The starting design was a 70-residue minibinder, with a short strand and loop followed by two helices, modelled against DecR, a DNA-binding transcriptional activator from Deinococci.

Target sequence: MDETDRKLLGLLQQNAHTSRAELAQAVGLSPAGVHKRLHKLHTEGYIRRTVGILDRGKLGLDLLCFLKLTFKDNLEAANLPALRRAVEGLPEVLECYTLTGSDDALLKVAVRDHVALRDFLRRFSESQQVVGRVETCIVLEEFKEGTAFPL

Starting design: SLNPALLKSFVAYFTENEVKDLKDFVRQLKQALKETDDPKIKKALRKLIRMFKELVKMVEKELEEERRNQ

In silico complex, binder last:
């Protein structure tokens, strides 16, 4: 991946609908040259997929939460498979990570409101038996949200 | 005070402990509202206080209904 590819990726991370003509202008290539590079970036997996980024507030998903999880027994081999299965069945879970540090895992969860949050927490509790503690942290304000990596 | 347990009982129980944990959370939100000057954070806290006060009422009603049906 060269400097030209880095510029193309940078532009596409900001707007995937950036026209081929605009991309060509920005990197000093012909449109055919840009096409060839974009094809390679897709086939080599630098661009994994293209998706729409939705406005959570307009969808009525008023609560964004981070759930800090602690397993009942952090030496239990079934912990991670059970957590994986549970979150796969719960569309409210946007992200799930295992972590170094004092917490064992972290979920990012979006729900409509406080009633939906309570319902989700109950369904999460019922979907697995390995989590001993859930600390729900509700986002008060989003200062920065993004999917763009520094290049 | 052990605040990190705010929704711990919420996940596990529909009991009077859940009501206590939710009431404690509302109390904490009210305290945070007094301590912040940021208008956006104040607005978010006021909204959460309204929401979770409503949830307390819902859970209290559910527990009362369960007691009558026993």
């Amino acid at each position: 991946m060269d400097e030209t590819d880095r510029k193309l990726l940078g532009l596409l991370q900001q707007n995937a609908h950036t026209s081929r003509a605009e991309l060509a202008q920005a990197v000093g290539l012909s449109p055919a040259g840009v096409h060839k590079r974009l094809h390679k970036l897709h086939t080599e997996g630098y661009i994994r997929r293209t998706v729409g980024i939705l406005d959570r507030g307009k969808l009525g998903l008023d609560l964004l939460c981070f759930l800090k999880l602690t397993f009942k027994d952090n030496l239990e081999a079934a912990n991670l498979p059970a957590l994986r299965r549970a979150v796969e069945g719960l569309p409210e879970v946007l992200e799930c990570y295992t972590l170094t540090g004092s917490d064992d895992a972290l979920l990012k969860v979006a729900v409509r409101d406080h009633v939906a949050l309570r319902d989700f927490l109950r369904r999460f509790s019922e979907s697995q038996q390995v989590v001993g503690r859930v600390e729900t942290c509700i986002v008060l304000e989003e200062f920065k949200e993004g999917t763009a990596f520094p290049l | 005070s052990l605040n990190p347990a705010l929704l711990k009982s919420f996940v596990a129980y529909f009991t009077e402990n859940e009501v206590k944990d939710l009431k404690d959370f509302v109390r904490q939100l009210k305290q945070a509202l007094k301590e912040t000057d940021d208008p956006k954070i104040k607005k978010a806290l006021r909204k959460l206080i309204r929401m979770f006060k409503e949830l307390v009422k819902m859970v209290e009603k559910e527990l009362e209904e369960e007691r009558r049906n026993q």

The binder's second helix lay across the target, with A44 and L45 against target L140, L48 and F52 against I138, M51 and E54 at H114, and L55 beside R118. Salt bridges joined binder K40 to target E141, K47 to D62, and both E18 and E62 to R118. In the binder's loop, F10 and V11 rested on target L121, and F14 on R122.

All structures here were computed, and the effects on binding were predicted from those models rather than measured. Each trial made replacements in the parent sequence, meaning the best design up to that point, and was compared with it.

Trial 1 tested F10L+M51V, and predicted binding by this variant trailed that of the parent sequence by a wide margin. Binder F10 had covered target L121, while M51 had touched L63, D113 and H114 and made a backbone hydrogen bond to H114. The variant could not be placed reliably. Smaller side chains may have left both patches underfilled, and β-branched valine is also a poor helix former.

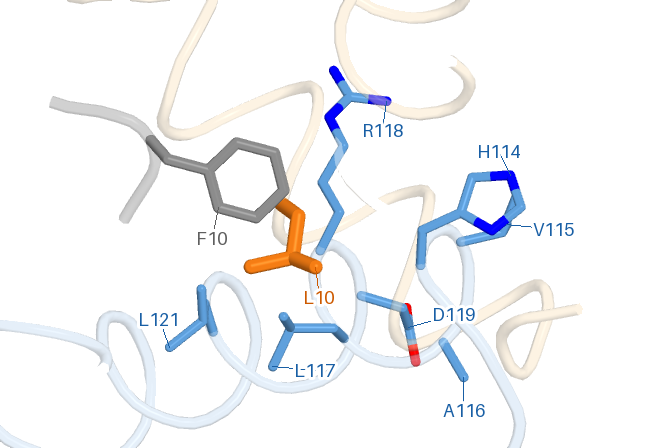
F10L laid onto the earlier pose near target L117, R118 and L121, with the old side chain gray, the new one orange and target residues blue. Only one of the repeated predictions is pictured each time, with dashes for its possible hydrogen bonds; the text follows the consensus of the predictions, so the two can differ.

Following D38I+K40R+L55F in trial 2, the binder was predicted to bind much more weakly. Isoleucine removed a negative charge near target E141, and arginine could in principle have kept the K40 salt bridge to that residue. Phenylalanine put a rigid ring where L55 had met target R118. With no dependable pose to inspect, the loss could not be assigned to one replacement.

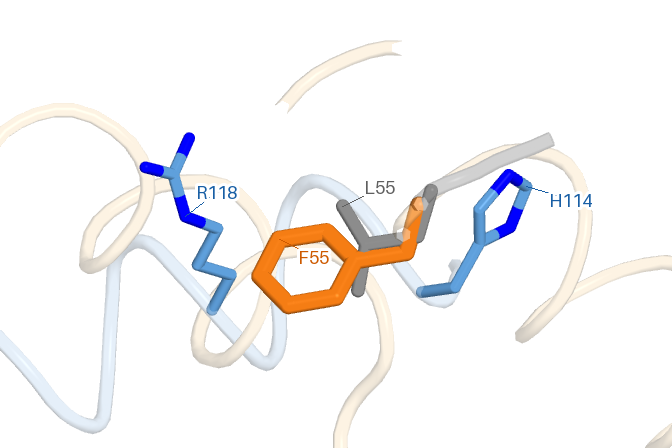
L55F laid onto the earlier pose, beside target H114 and R118.

In trial 3, computed binding after F14E+A44K was better than that of the parent sequence. Binder E14 gave up the contact F14 had made with target R122, while K44 still lay against L140, as the long hydrocarbon stem of lysine allows. The pose shifted: binder S9 gained a hydrogen bond to target E135 and a contact with C137, and the F10 backbone paired with that of T136. This new attachment to the target's strand may explain the gain. Both replacements were carried forward.

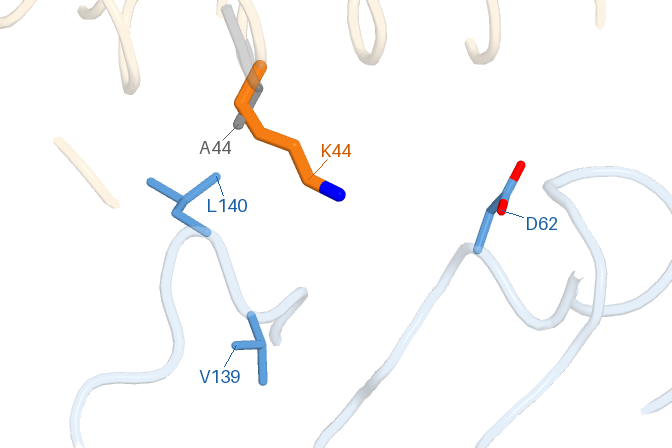
A44K with target D62, V139 and L140.

The K44D+K47L+L55M variant of trial 4 fell far behind the parent sequence in predicted binding. Binder K44 had touched target L140, K47 had paired with D62, and L55 had sat against H114 and R118. The model found no trustworthy arrangement for the variant. Removing two lysines and adding an aspartate near acidic D62 plausibly made the electrostatics less favorable, although L55M may also have contributed.

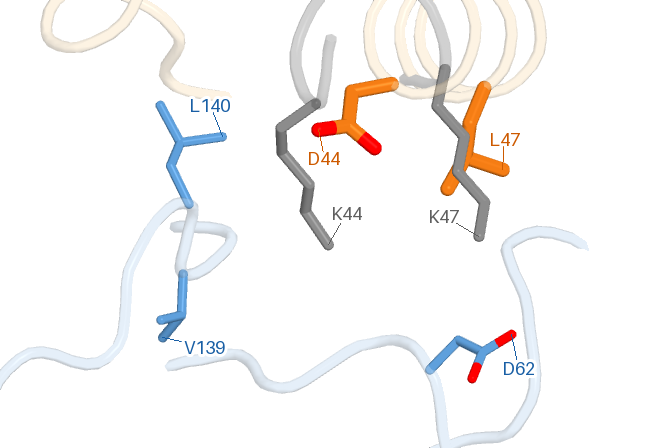
K44D+K47L with target D62, V139 and L140.

With S9E+K47L in trial 5, the binder was expected to bind more weakly. Binder E9 kept none of serine's contacts with target E135 and C137, and L47 could not replace the salt bridge to D62. The pose moved, and F10 lost its backbone pairing with target T136. Repulsion between E9 and E135 may have helped dislodge the strand.

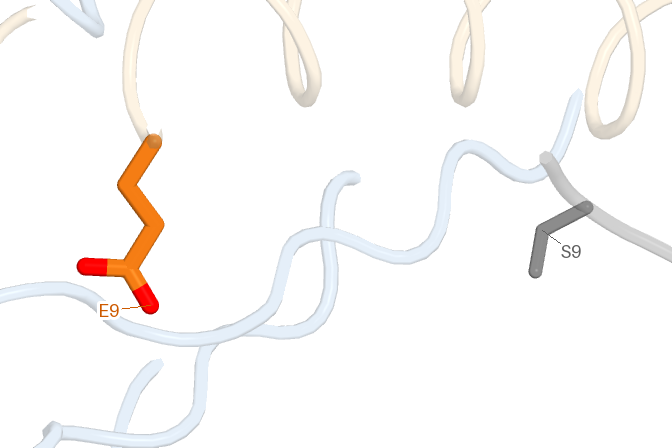
S9E, with the old binder laid onto the new pose and no target residue close enough to be drawn.

Modelled binding after Y13N+E54T+L55S, in trial 6, was far worse than that of the parent sequence. Binder Y13 had lain against target S125, V131 and V134, and E54 had hydrogen-bonded to H114, but neither shorter successor held a contact. S55 formed a hydrogen bond to target H114 while losing R118. New contacts elsewhere, including one from binder S1 to target E141, apparently did not make up for the lost packing.

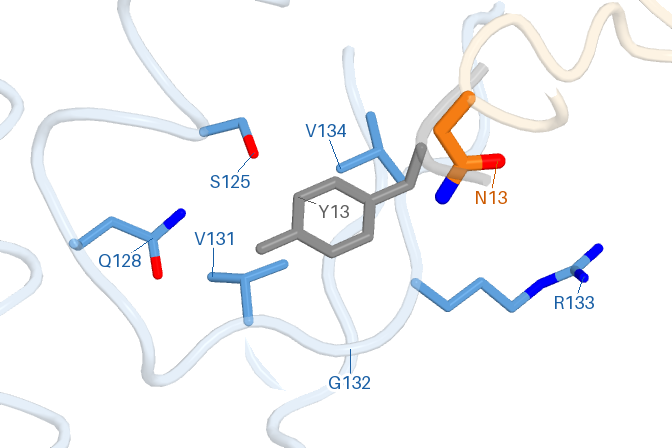
Y13N with target S125, V131 and V134.

In trial 7, predicted binding by the L7K+V11E variant trailed that of the parent sequence. Binder K7 lost leucine's hydrophobic contact with target L140, and E11 only grazed G132 and R133, where valine had rested against R133. The binder shifted, giving up the hydrogen bonds from S9 to target E135 and from F10 to T136. The strand seemed to have loosened without finding another hold.

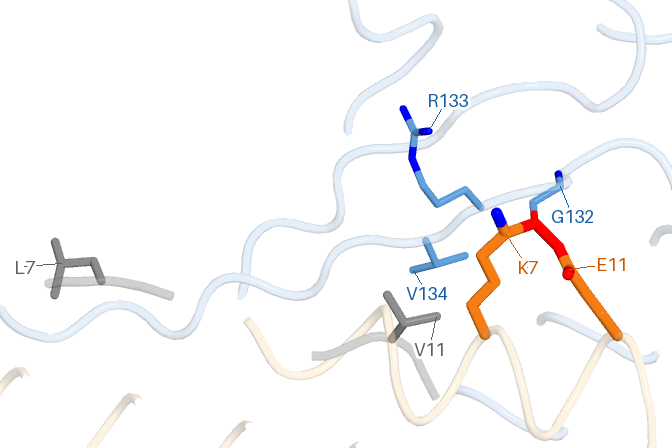
L7K+V11E near target G132, R133 and V134, with the old binder laid onto the new pose.

Following L7K+E14N in trial 8, the binder was predicted to bind about as strongly as before, and the parent sequence was retained. Binder K7 again left target L140, while position 14 made no lasting contact as either glutamate or asparagine. The pose shifted and S9 lost target E135 and C137, so those contacts appeared dispensable. Here the F10 backbone pairing was not among the losses, which may account for the difference from trial 7.

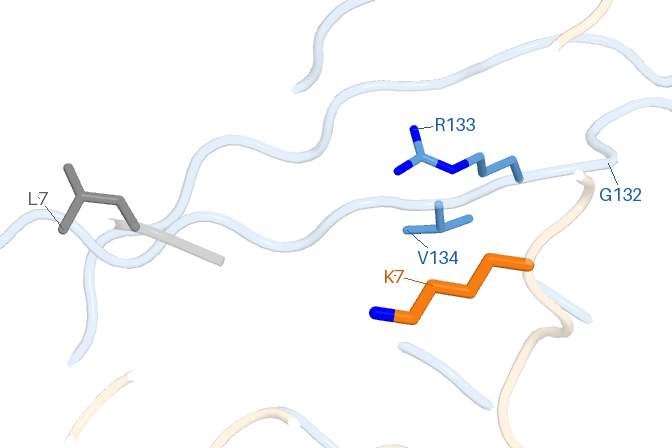
L7K near target G132, R133 and V134, with the old binder laid onto the new pose.

Computed binding after K47R+L55I+E62Q, in trial 9, was much worse than that of the parent sequence, and the variant's placement was uncertain. Arginine kept the charge that had paired with target D62, but glutamine removed the one linking binder E62 to R118 and R122. Isoleucine moved a branch closer to the helix backbone where L55 had met target H114 and R118. Even chemically similar side chains can thus be costly in combination.

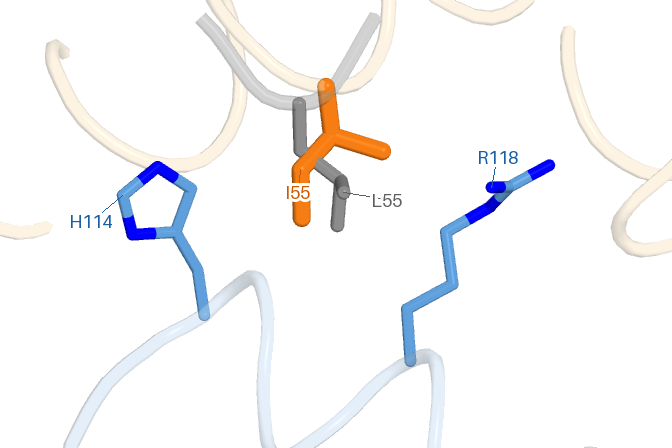
L55I beside target H114 and R118.

For the Y13M+E54Q variant of trial 10, predicted binding resembled that of the parent sequence, which stayed in place. Binder M13 only brushed target L121, abandoning tyrosine's contacts with S125, V131 and V134. Q54 preserved the hydrogen bond to target H114, as an amide of the same length as glutamate can. Neither the ring at 13 nor the charge at 54 seemed essential in this pose.

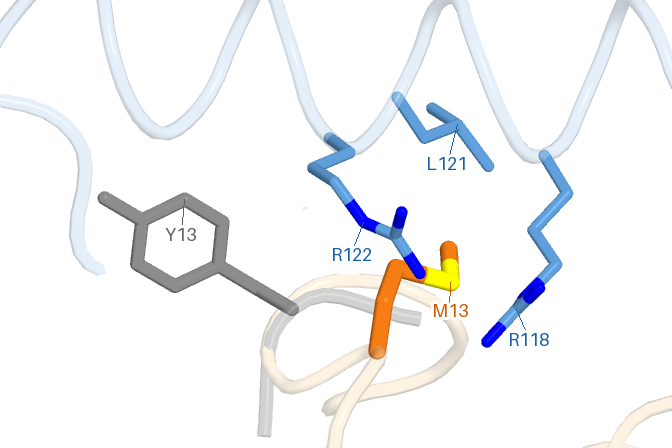
Y13M near target R118, L121 and R122, with the old binder laid onto the new pose.

Once F10M+K44S+K47S was introduced in trial 11, the binder was expected to bind far more weakly. Binder F10 had nestled against target L117, L121 and T136 and paired with the T136 backbone, whereas M10 held no contact. S44 traded packing against target L140 for a hydrogen bond to its backbone, and S47 lost D62. A small polar gain was probably poor compensation for a ring and a salt bridge.

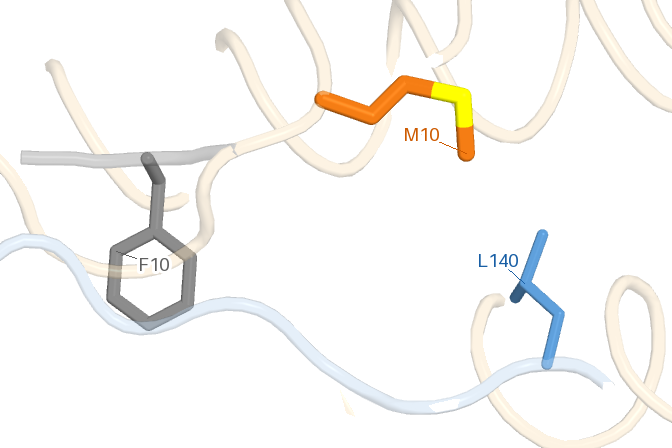
F10M, with the old binder laid onto the new pose and target L140 drawn.

In trial 12, modelled binding after F52L+L55F was far worse than that of the parent sequence. Binder F52 had spanned target H114 and I138, and L55, one helical turn away, had touched H114 and R118. The exchange preserved the overall composition, yet yielded no reliable complex. This suggested that the position of the bulk mattered, beyond hydrophobicity alone.

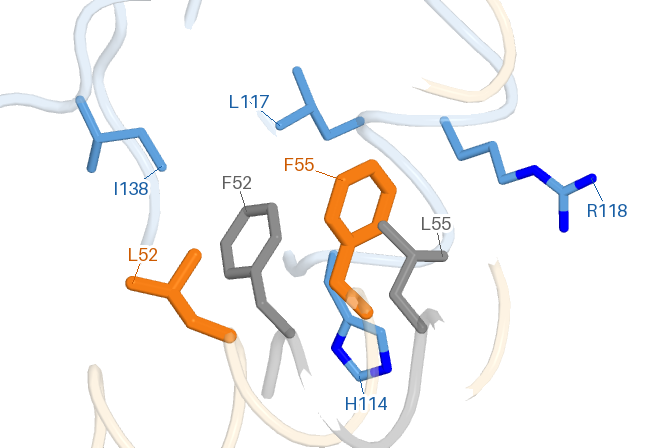
F52L+L55F with target H114, L117, R118 and I138.

Predicted binding by the A12M+F52V variant, in trial 13, lagged behind that of the parent sequence. Where binder A12 had hardly touched the target, M12 reached L117, R118 and L121 and made a backbone hydrogen bond to R118. V52, however, lost target H114 and I138. Binder F25 also left I138, and the hydrogen bonds from M51 and E54 to H114 disappeared, suggesting that the ring at 52 had helped seat its neighbors.

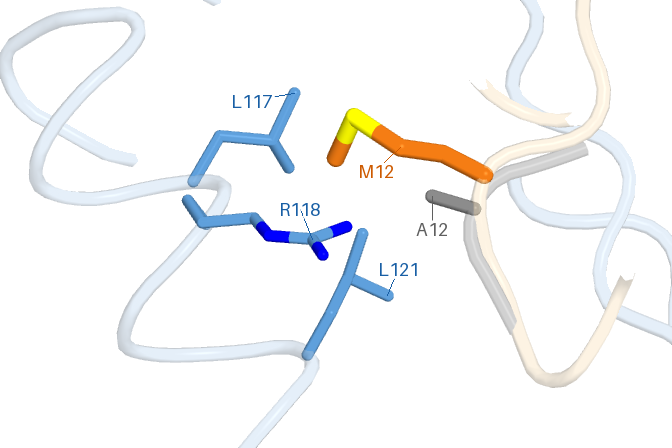
A12M with target L117, R118 and L121.

Following S9D+V11E+M51Q in trial 14, the binder was predicted to bind much more strongly. Binder D9 left target E135 and C137 and only skimmed G132, while E11 moved from R133 to a salt bridge with K72. Q51 kept the packing and backbone hydrogen bond at target H114, though not the contacts with L63 and D113.

The binder's strand had slid along the target, so that L6 took over from F10 in pairing with T136, and A5 and L7 met E135. This new register probably mattered, since V11E had also been present in trial 7 without finding K72. No single replacement could be credited, and all three were carried forward.

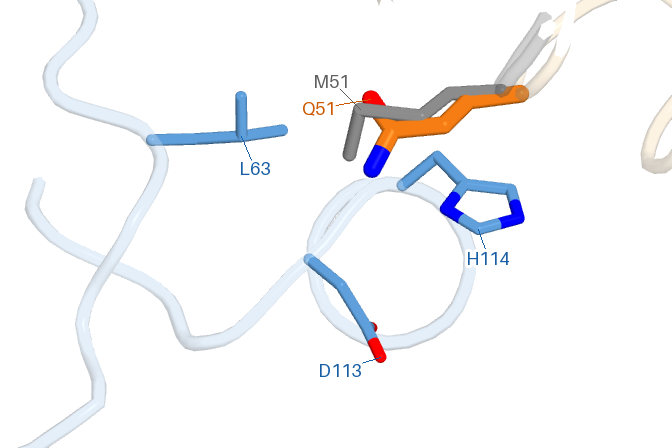
M51Q with target L63, D113 and H114.

Computed binding after L6S+I41H, in trial 15, was far worse than that of the parent sequence. Binder H41 kept isoleucine's contact with target L140 and added a hydrogen bond to E141. But the pose shifted, and the backbone pairings of binder position 6 with target T136 and of K8 with V134 were lost. Serine has the same backbone groups as leucine, so any effect it had on pairing was presumably indirect.

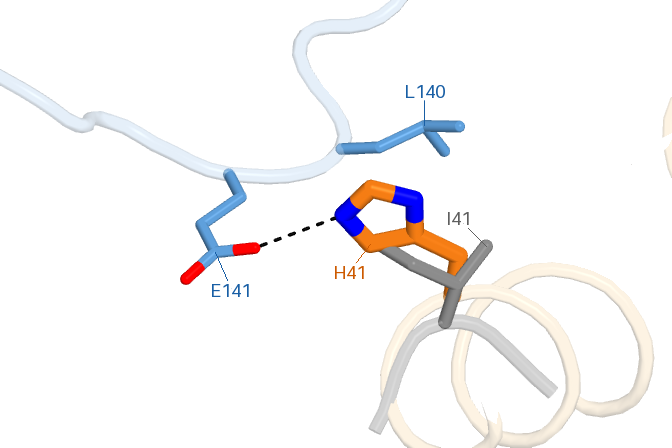
I41H with target L140 and E141.

The E11D+L55W variant of trial 16 trailed the parent sequence badly in predicted binding. Aspartate, one methylene shorter than glutamate, lost the salt bridge to target K72. Binder W55 added target L117 to leucine's contacts, but F10 lost its backbone pairing with G132 and Y13 came away from R122. A shorter reach at 11, crowding by tryptophan, or both may have displaced the loop.

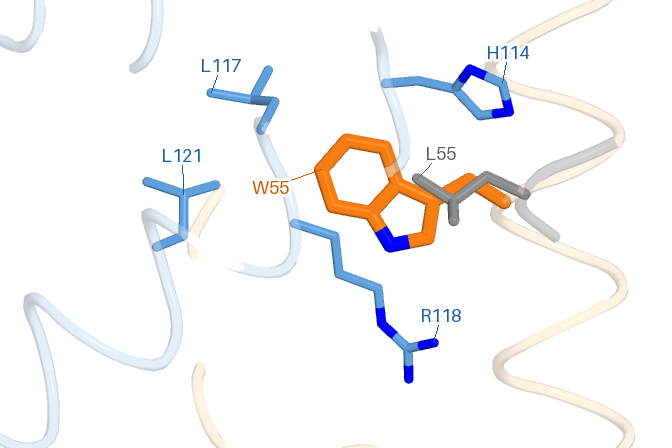
L55W with target H114, L117, R118 and L121.

After A5S+K8I in trial 17, the binder was expected to bind more strongly. Binder S5 kept alanine's contact with target E135 and added a hydrogen bond to it. I8 retained the backbone pairing with target V134, and β-branched side chains generally suit strands. Either feature could have outweighed the loss of a hydrogen bond from binder Y13 to the backbone of target R122. This variant became the parent sequence.

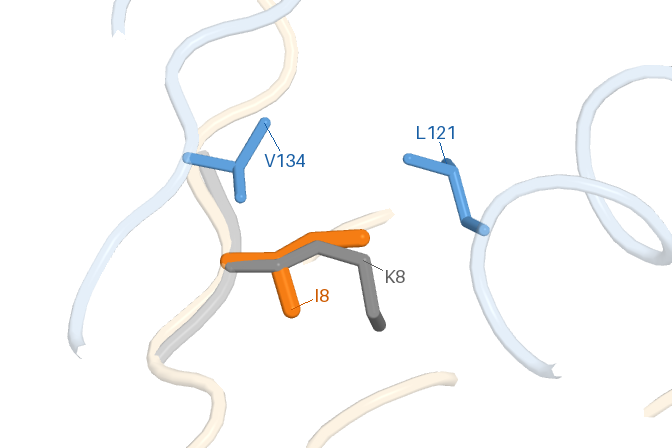
K8I with target L121 and V134.

In trial 18, modelled binding after S5G+F52Y+L55Y was much worse than that of the parent sequence, with no credible pose. Glycine removed the hydroxyl that had bonded to target E135. The tyrosines added a polar group where F52 had met target H114, L117 and I138, and a ring where L55 had met H114 and R118. Both changes may have disrupted a close hydrophobic fit.

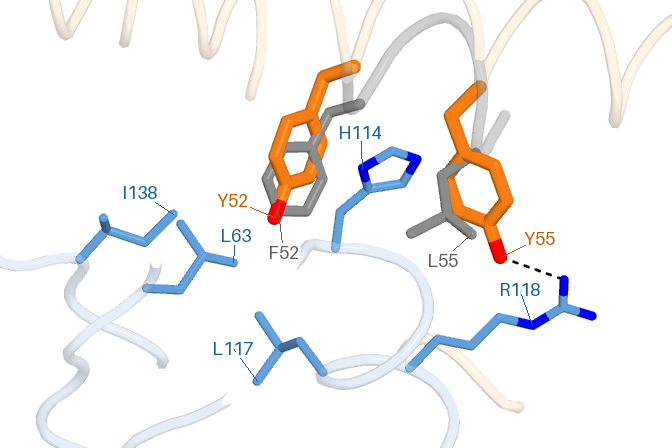
F52Y+L55Y with target H114, L117, R118 and I138.

Predicted binding by the K44A+K47M+Q51E variant, in trial 19, fell far short of that of the parent sequence, and its position on the target was unresolved. Binder K44 had lain against target L140, K47 had only lightly touched D62, and Q51 had bonded to H114. Alanine at 44 had been accommodated in the starting design, so the likelier problem was the combined shift toward negative charge near target D62 and D113.

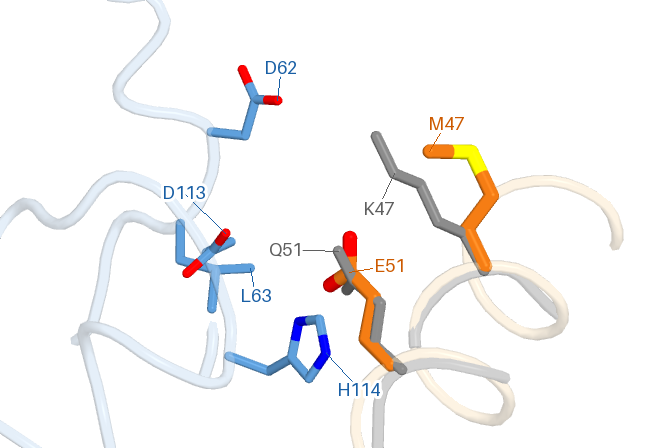
K47M+Q51E laid onto the earlier pose, with target D62, L63, D113 and H114.

The best design overall came from trial 17 and carried A5S+K8I+S9D+V11E+F14E+A44K+M51Q. Its predicted binding was far better than that of the starting design, and its interface was modelled with confidence.

Final design: SLNPSLLIDFEAYETENEVKDLKDFVRQLKQALKETDDPKIKKKLRKLIRQFKELVKMVEKELEEERRNQ

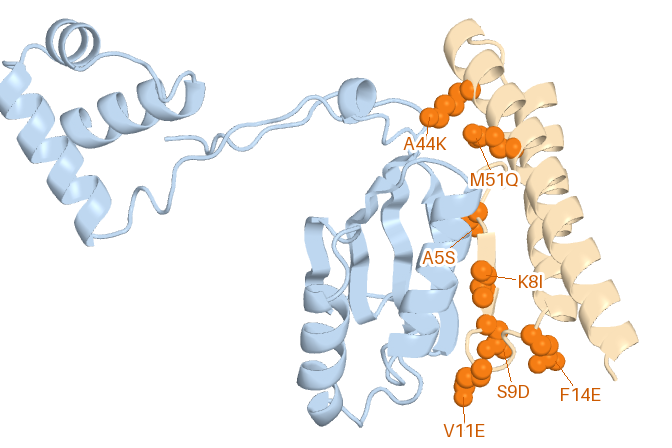
The whole final complex, with the target pale blue, the binder pale orange and side chains that differ from the start shown as orange spheres.

For this target, the predictions favored a binder strand paired through the backbones of L6, I8 and F10 with target T136, V134 and G132. Around that strand they favored a small hydrogen-bonding side chain at 5 for target E135, an aromatic ring at 10 against F124, V131 and V134, and the reach of glutamate at 11 toward K72.

On the helices, they favored hydrophobic side chains at binder positions 25, 48 and 52 over target I138, with phenylalanine at 52, and I41 and K44 against L140. Target H114 was served by glutamine at 51, a hydrogen-bonding partner at 54 and leucine at 55. Binder E18 and E62 complemented the basic patch at target R118, while lysines at 40 and 47 faced acidic E141 and D62.

The predictions argued against replacing F10, F52 or L55, stripping positive charge from 44 and 47, or loosening the strand pairing without establishing another. Because every replacement was tested alongside others, these preferences were inferred from combinations, and recurring patterns such as that at L55 carried the most weight.